The target was a group I intron-associated PD-(D/E)XK endonuclease from Bacillaceae: MNEAKKNSHMVGTVSELSVMLEYAKRGYTINLPTTPARYDFIAEKDGRSVKVQVKHGSTFNGERELLGFSKTPYNKRDVDVIAMFDSNDGTIYYIPTDHVEGMTSIRLRIEPYLYSVKSEKALIAEHYKKFIG

The starting binder was a nanobody, numbered here sequentially along its chain: QVQLVQSGGGLVQAGGSLRLSCAASVRLDFGSAMGWYRQAPGKQRELVADILDDGSTRYADSGKGRFTISRDNAKNTVYLQMNRLKPEDTAVYYCHAYDASRPGEYAWGQGTQVTVSS

Predicted starting complex, target first:
């Protein structure tokens, strides 16, 4: 049986490893901080670096949203990209931090609602599928 | 597991008001969403409203201007104030919670019937 389904720490770890794998497959060197940092890792290639924060997201009953939370507002000086991992199908969404500057939550809408909904701050997931290196 | 206990609901005349309450068994004040869904006979369960731990809300248009969601983080409780109720609001209302600190854990309340008579 899959213990990762019952271990909340492990779910976060899977998300981080999955995103790191995607950067590594594209030839980036993965650098992990040994002291507390706002990002989870730095991806480096050709003298350039990208500070990446990973968020695990899962969908609500038929609503198909990913939610990201932060205790402090997202800040583009601390993190370049927020990578949201959808564990249902392995999709990674890449959000430039300046698109969520100053926010403490992210709503990433994957599918159209089946009914009318007012959600003024939702981001459209289809707009964030492109890798950001 | 998070357990959700609902209270409120019942039978009310059109134009009346009800307040639904839902209490969580554990603290959900960071990285959480709490809210309400409803399901009428023969229909899919649909969002009514939800609220994140930072107070950010989302409302279905069906309750536009009539429903207000709020949460009391100290009591781990979410409330749905429903005013000017219509017969089409008749449904079973389910409280829902998501806790990002417990990924993969979703909780649903037991459901409460709301019946709006004309």
């Amino acid at each position: 049986m899959n213990e990762a389904k019952k271990n909340s720490h492990m779910v976060g770890t899977v998300s981080e490893l999955s995103v790191m794998l995607e950067y590594a497959k594209r030839g980036y060197t993965i650098n992990l901080p040994t002291t507390p940092a706002r990002y989870d890792f730095i991806a480096e290639k050709d003298g350039r670096s990208v500070k990446v924060q990973v968020k695990h997201g899962s969908t609500f009953n038929g609503e198909r949203e990913l939610l990201g939370f932060s205790k402090t507002p997202y800040n583009k000086r601390d993190v370049d990209v927020i990578a949201m991992f959808d564990s249902n199908d392995g999709t990674i969404y890449y959000i430039p931090t300046d698109h969520v500057e100053g926010m403490t939550s992210i709503r990433l809408r994957i599918e159209p609602y089946l009914y009318s909904v007012k959600s003024e701050k939702a981001l459209i997931a289809e707009h964030y599928k492109k890798f950001i290196g | 597991q998070v357990q959700l206990v609902q209270s409120g609901g019942g039978l009310v005349q059109a134009g009346g008001s009800l307040r639904l309450s839902c209490a969580a068994s554990v603290r959900l004040d960071f990285g959480s969403a709490m809210g309400w869904y409803r399901q009428a006979p023969g229909k899919q369960r649909e969002l009514v409203a939800d609220i994140l731990d930072d107070g950010s809300t989302r409302y279905a248009d069906s309750g536009k201007g009539r429903f207000t969601i709020s949460r009391d983080n100290a009591k781990n409780t979410v409330y749905l104030q429903m005013n000017r109720l219509k017969p089409e609001d008749t449904a079973v209302y389910y409280c829902h919670a998501y806790d990002a600190s417990r990924p993969g854990e979703y909780a649903w309340g037991q459901g409460t019937q709301v019946t709006v008579s004309s």

The site comprised strands and their neighboring loops. Target F60, L67 and F69 offered hydrophobic surface, E63, E65 and R107 offered charges, and the loop around Y115 and K118 offered backbone hydrogen bonds. All structures and outcomes here were computed, and none was checked by experiment. Each variant was built on the incumbent, the best design so far, and compared with it. Residues belong to the binder unless marked as the target's.

The D50Q/D54N variant was predicted to underperform the incumbent by a wide margin. In CDR2, D50 had formed a salt bridge with target R107, and D54 had hydrogen-bonded to target T104 and S105. The variant could not be placed reliably on the target. Amides can still hydrogen-bond but carry no charge, so the loss of either carboxylate may have been responsible.

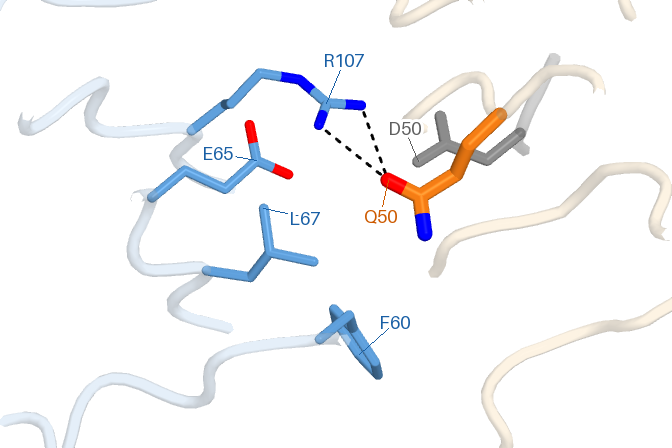
D50Q near target F60, E65, L67 and R107, with the old side chain gray, the new one orange and target residues blue. Each close-up shows one of several predicted models, with close polar atoms joined by dashes; some don't hold up in repeat predictions, and the text doesn't count them.

L52Y with P103S made predicted binding much weaker. L52 in CDR2 had rested against target F69 and R107, and P103 in CDR3 against target S8, V11 and H56. No dependable binding mode emerged. Tyrosine may have fitted the leucine's space poorly, or serine may have loosened a loop that proline had stiffened.

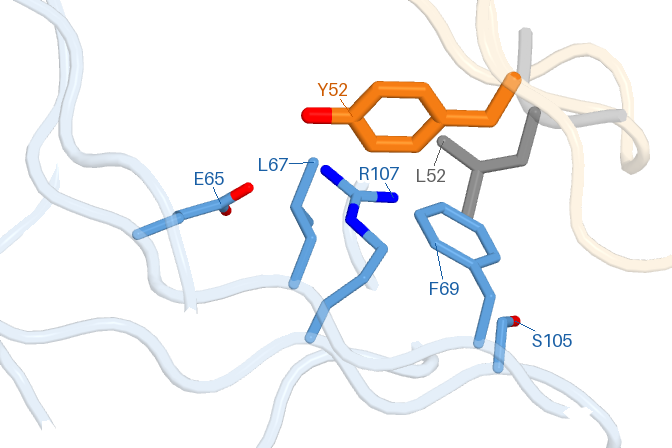
L52Y near target E65, L67, F69, S105 and R107.

Modelling L52F with Y106F suggested far poorer binding, and the orientation of the complex was uncertain. Position 52 again received a ring, this time without a hydroxyl. In CDR3, phenylalanine removed the hydroxyl with which Y106 could bond to the backbone of target T59, so either mutation was a plausible cause.

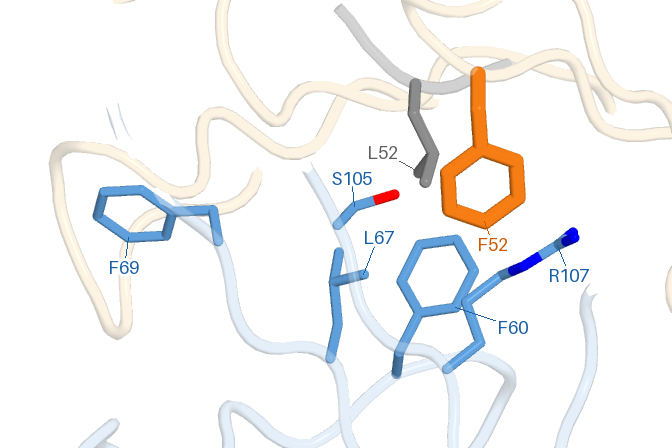
L52F near target F60, L67, F69, S105 and R107.

The S56N/G104D variant outperformed the incumbent in predicted binding and replaced it. S56 in CDR2 had only grazed target S105 and R107. The longer asparagine, whose amide both donates and accepts hydrogen bonds, bonded to both and also touched target K121. Elsewhere, Y98 gained a hydrogen bond to target S58. Position 104 in CDR3 had no lasting contact before or after, making N56 the likelier contributor, although it was not tested alone.

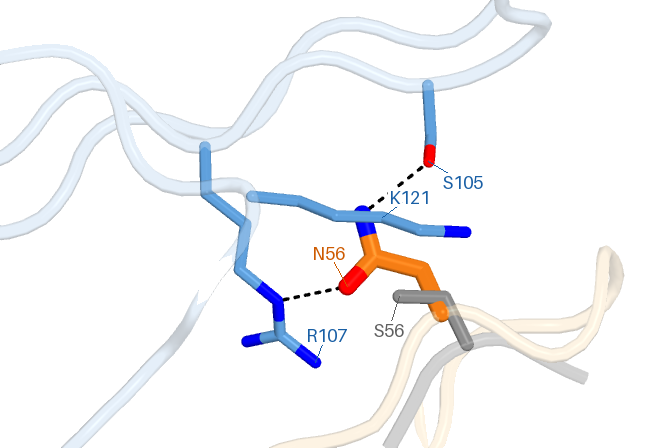
S56N near target S105, R107 and K121.

G31L with L52E weakened predicted binding sharply and left no trustworthy model. G31 in CDR1 had only brushed target F69, while L52 had lain against target L67, F69 and R107. Glutamate might have paired with that arginine, but it also brought charge to a hydrophobic patch. Replacing the flexible glycine could have strained CDR1 as well.

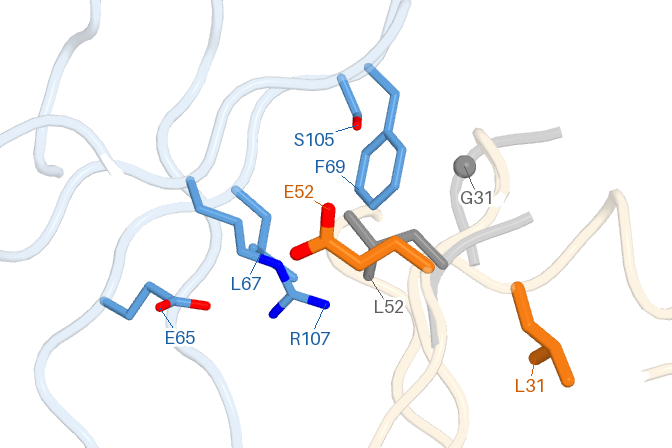
L52E and G31L, overlaid on the earlier design's pose, near target E65, L67, F69, S105 and R107.

Calculations on D54I with Y98T pointed to far poorer binding, with no settled placement. Isoleucine could not reproduce the side-chain hydrogen bonds from D54 to target T104 and S105. In CDR3, threonine was probably too short to match the reach of Y98 toward target S58 and F60.

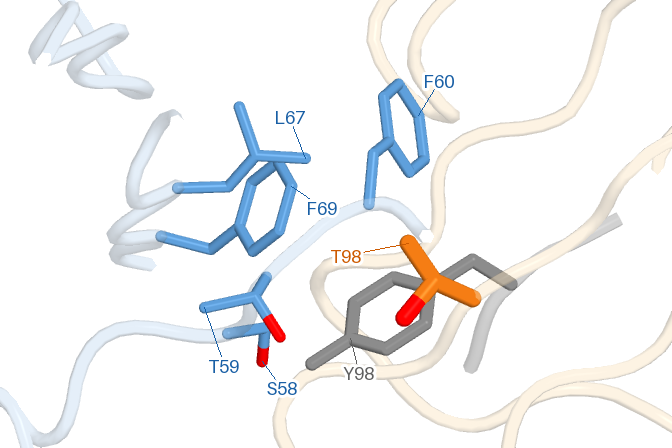
Y98T near target S58, T59, F60, L67 and F69.

The L52I/P103L variant fell short of the incumbent in predicted binding. I52 touched target S105 and R107 but lost the leucine's contacts with target L67 and F69. L103 met target H56 and S58 instead of S8, and Y98 lost its hold on target S58. The shift at 52 suggested that branching mattered even between isomers, though the CDR3 changes could also explain the decline.

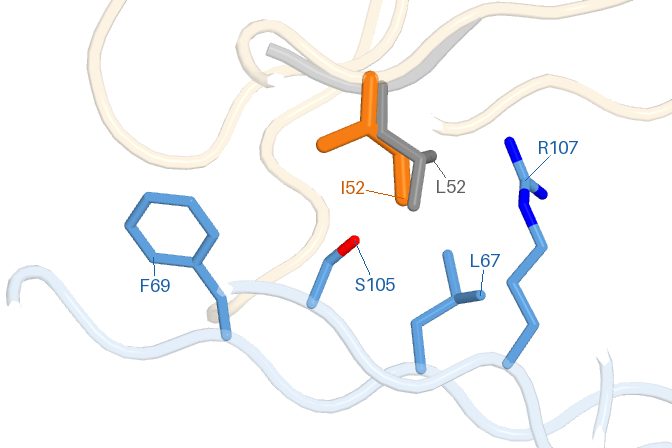
L52I near target L67, F69, S105 and R107.

R58Y with Y59Q, both in CDR2, made predicted binding weaker. R58 had formed salt bridges with target E63 and E65, whereas the neutral tyrosine lay against target R109 and Y113. Position 59 lost its backbone hydrogen bond to target K118, and framework E46 and L47 let go of target Y115. Losing the charge pairing may have shifted this whole edge of the interface.

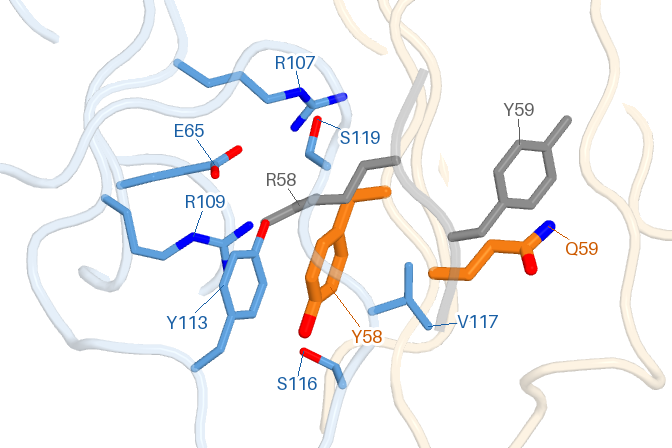
R58Y and Y59Q near target E65, R107, R109, Y113, S116, V117 and S119.

Modelling L52P with Y59K indicated much poorer binding and gave no reliable complex. Proline restricts the backbone and lacks an amide hydrogen, so it may have distorted CDR2 while giving up the leucine's packing. Lysine could in principle have kept the backbone bond at 59, but added positive charge near target K118.

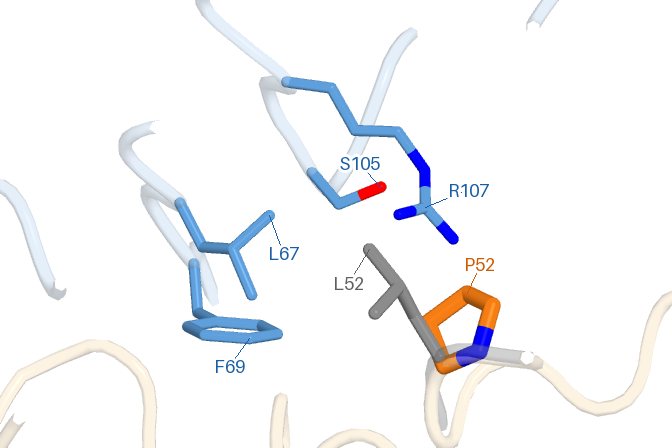
L52P, overlaid on the earlier design's pose, near target L67, F69, S105 and R107.

The S32Y/D50E variant was predicted to trail the incumbent badly, and its docking was uncertain. D50 had touched target F60 and paired with target R107. Glutamate kept the charge but added a methylene, possibly spoiling that geometry. Alternatively, tyrosine may have crowded CDR1, where the small S32 had just skimmed target F69.

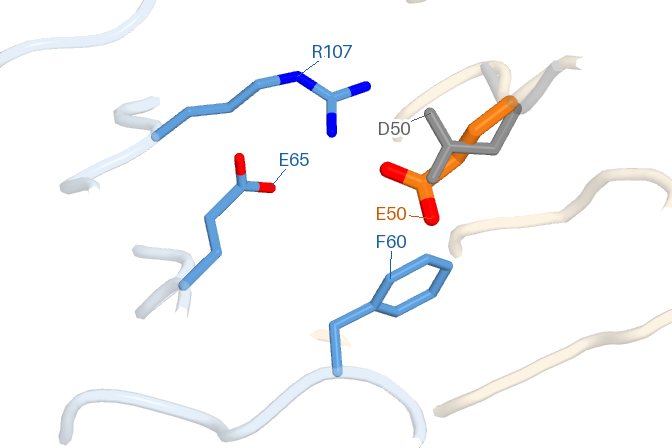
D50E, overlaid on the earlier design's pose, near target F60, E65 and R107.

F30M with Y98S lowered predicted binding strength. In CDR1, methionine kept the phenylalanine's contacts with target F69, S70 and K71, although a flexible chain may have filled that space less well than a ring. S98 still touched target F60 but no longer reached target S58, so a shorter side chain there was another possible cost.

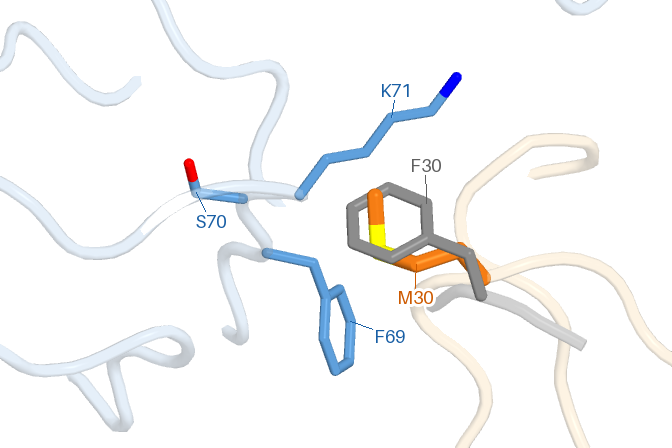
F30M near target F69, S70 and K71.

Calculations on T57A with Y59Q suggested better binding, and this variant became the incumbent. Position 57 in CDR2 stayed at the fringe, near target R107 and S119, so the contacts did not explain the gain. Q59 kept the backbone bond to target K118, an interaction that needs no particular side chain. Its success here implicated R58Y in the earlier loss.

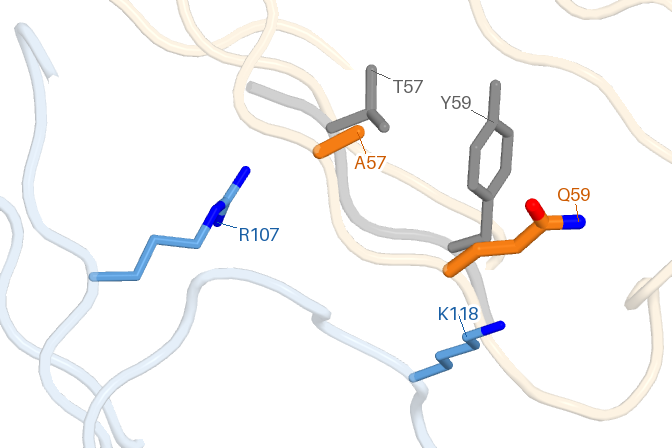
Y59Q and T57A near target R107 and K118.

The F30A/A33V variant, altered in CDR1, underperformed the incumbent in predicted binding. Alanine lost the ring's contacts with target F69, S70 and K71, and L52 slipped off target L67. V33 gained contact with target F60, which apparently did not compensate for the hydrophobic surface removed.

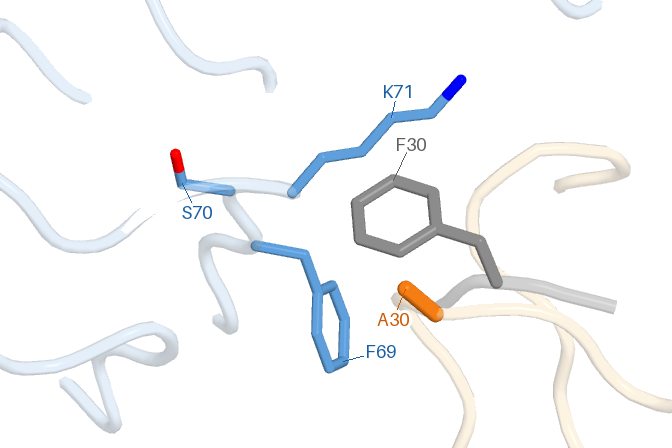
F30A near target F69, S70 and K71.

L52N with R58L made predicted binding far weaker, leaving no credible arrangement of the complex. Asparagine put a polar group where leucine had met target L67 and F69, while L58 could not form salt bridges with target E63 and E65. Either mismatch might have sufficed.

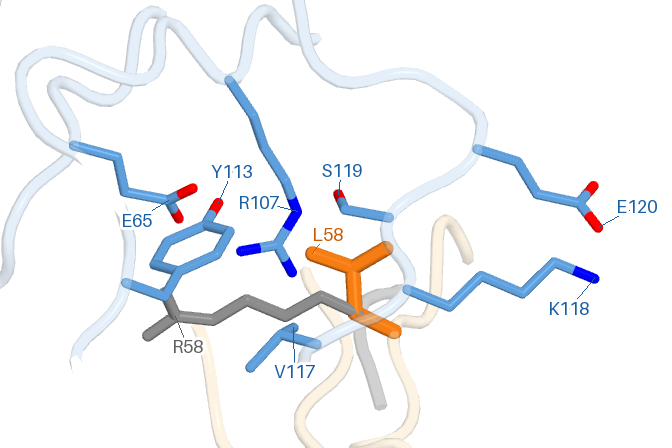
R58L, overlaid on the earlier design's pose, near target E65, R107, Y113, V117, K118, S119 and E120.

Modelling A33V with Y98R suggested better binding, and both mutations were carried forward. V33 only skirted target L67 and F69. R98 gave up the hydrogen bond to target S58 but stayed against target F60. Arginine's long chain and flat cationic group can suit an aromatic ring, perhaps better than the short serine or threonine tried earlier, but the contacts did not establish the source of the gain. The result also pointed to F30A as the liability when A33V first appeared.

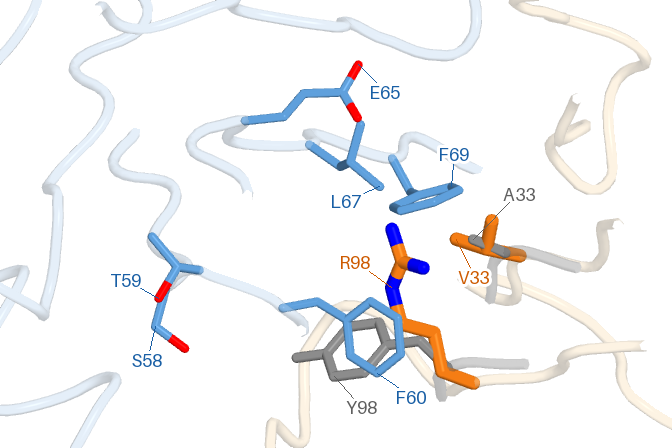
Y98R and A33V near target S58, T59, F60, E65, L67 and F69.

The S32E/A57T variant was predicted to bind less well than the incumbent. The restored T57 remained peripheral. E32 pressed against target F69, which serine had only skimmed, and F30 lost its contacts with target F69, S70 and K71. The glutamate may have displaced a better partner for that surface.

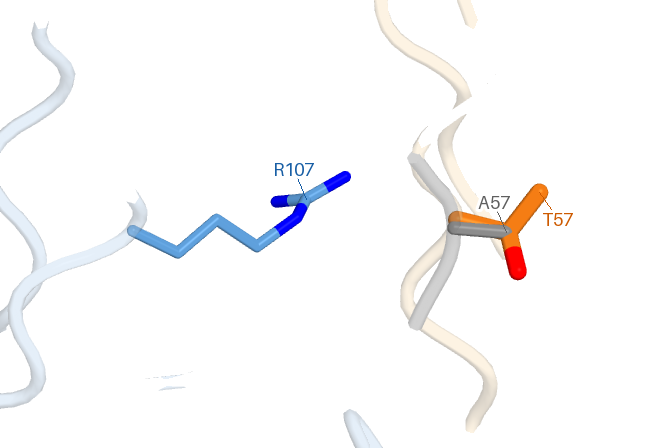
A57T near target R107.

The best design overall was therefore the A33V/Y98R variant, which also carried S56N, T57A, Y59Q and G104D. Its modelled interface was confident, and its predicted binding was far better than that of the starting nanobody. Its sequence was: QVQLVQSGGGLVQAGGSLRLSCAASVRLDFGSVMGWYRQAPGKQRELVADILDDGNARQADSGKGRFTISRDNAKNTVYLQMNRLKPEDTAVYYCHARDASRPDEYAWGQGTQVTVSS

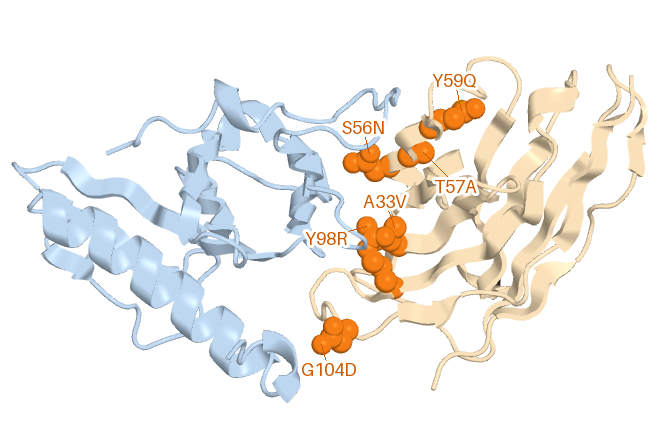
The final complex, with the target pale blue, the binder pale orange and side chains differing from the start as orange spheres.

The predictions favored a binder that covered the target's hydrophobic patch and matched the polar groups beside it. Target L67 and F69 were best served by leucine at 52, with phenylalanine at 30 covering F69. Target F60 was met by H96, Y106 and a long side chain at 98, preferably arginine. The polar contacts favored aspartate at 50 for target R107, aspartate at 54 for target T104 and S105, asparagine at 56 for target S105 and R107, and arginine at 58 for target E63 and E65. Backbone bonds from 59 and 61 held target K118 and S116, while E46 and L47 rested on target Y115.

The predictions argued against replacing L52, even with isoleucine, removing the charges at 50, 54 or 58, shrinking 30 or 98, and enlarging 31 or 32. Because every variant carried a pair of mutations, these preferences remained inferences, best supported where different pairings agreed, as they did at 52.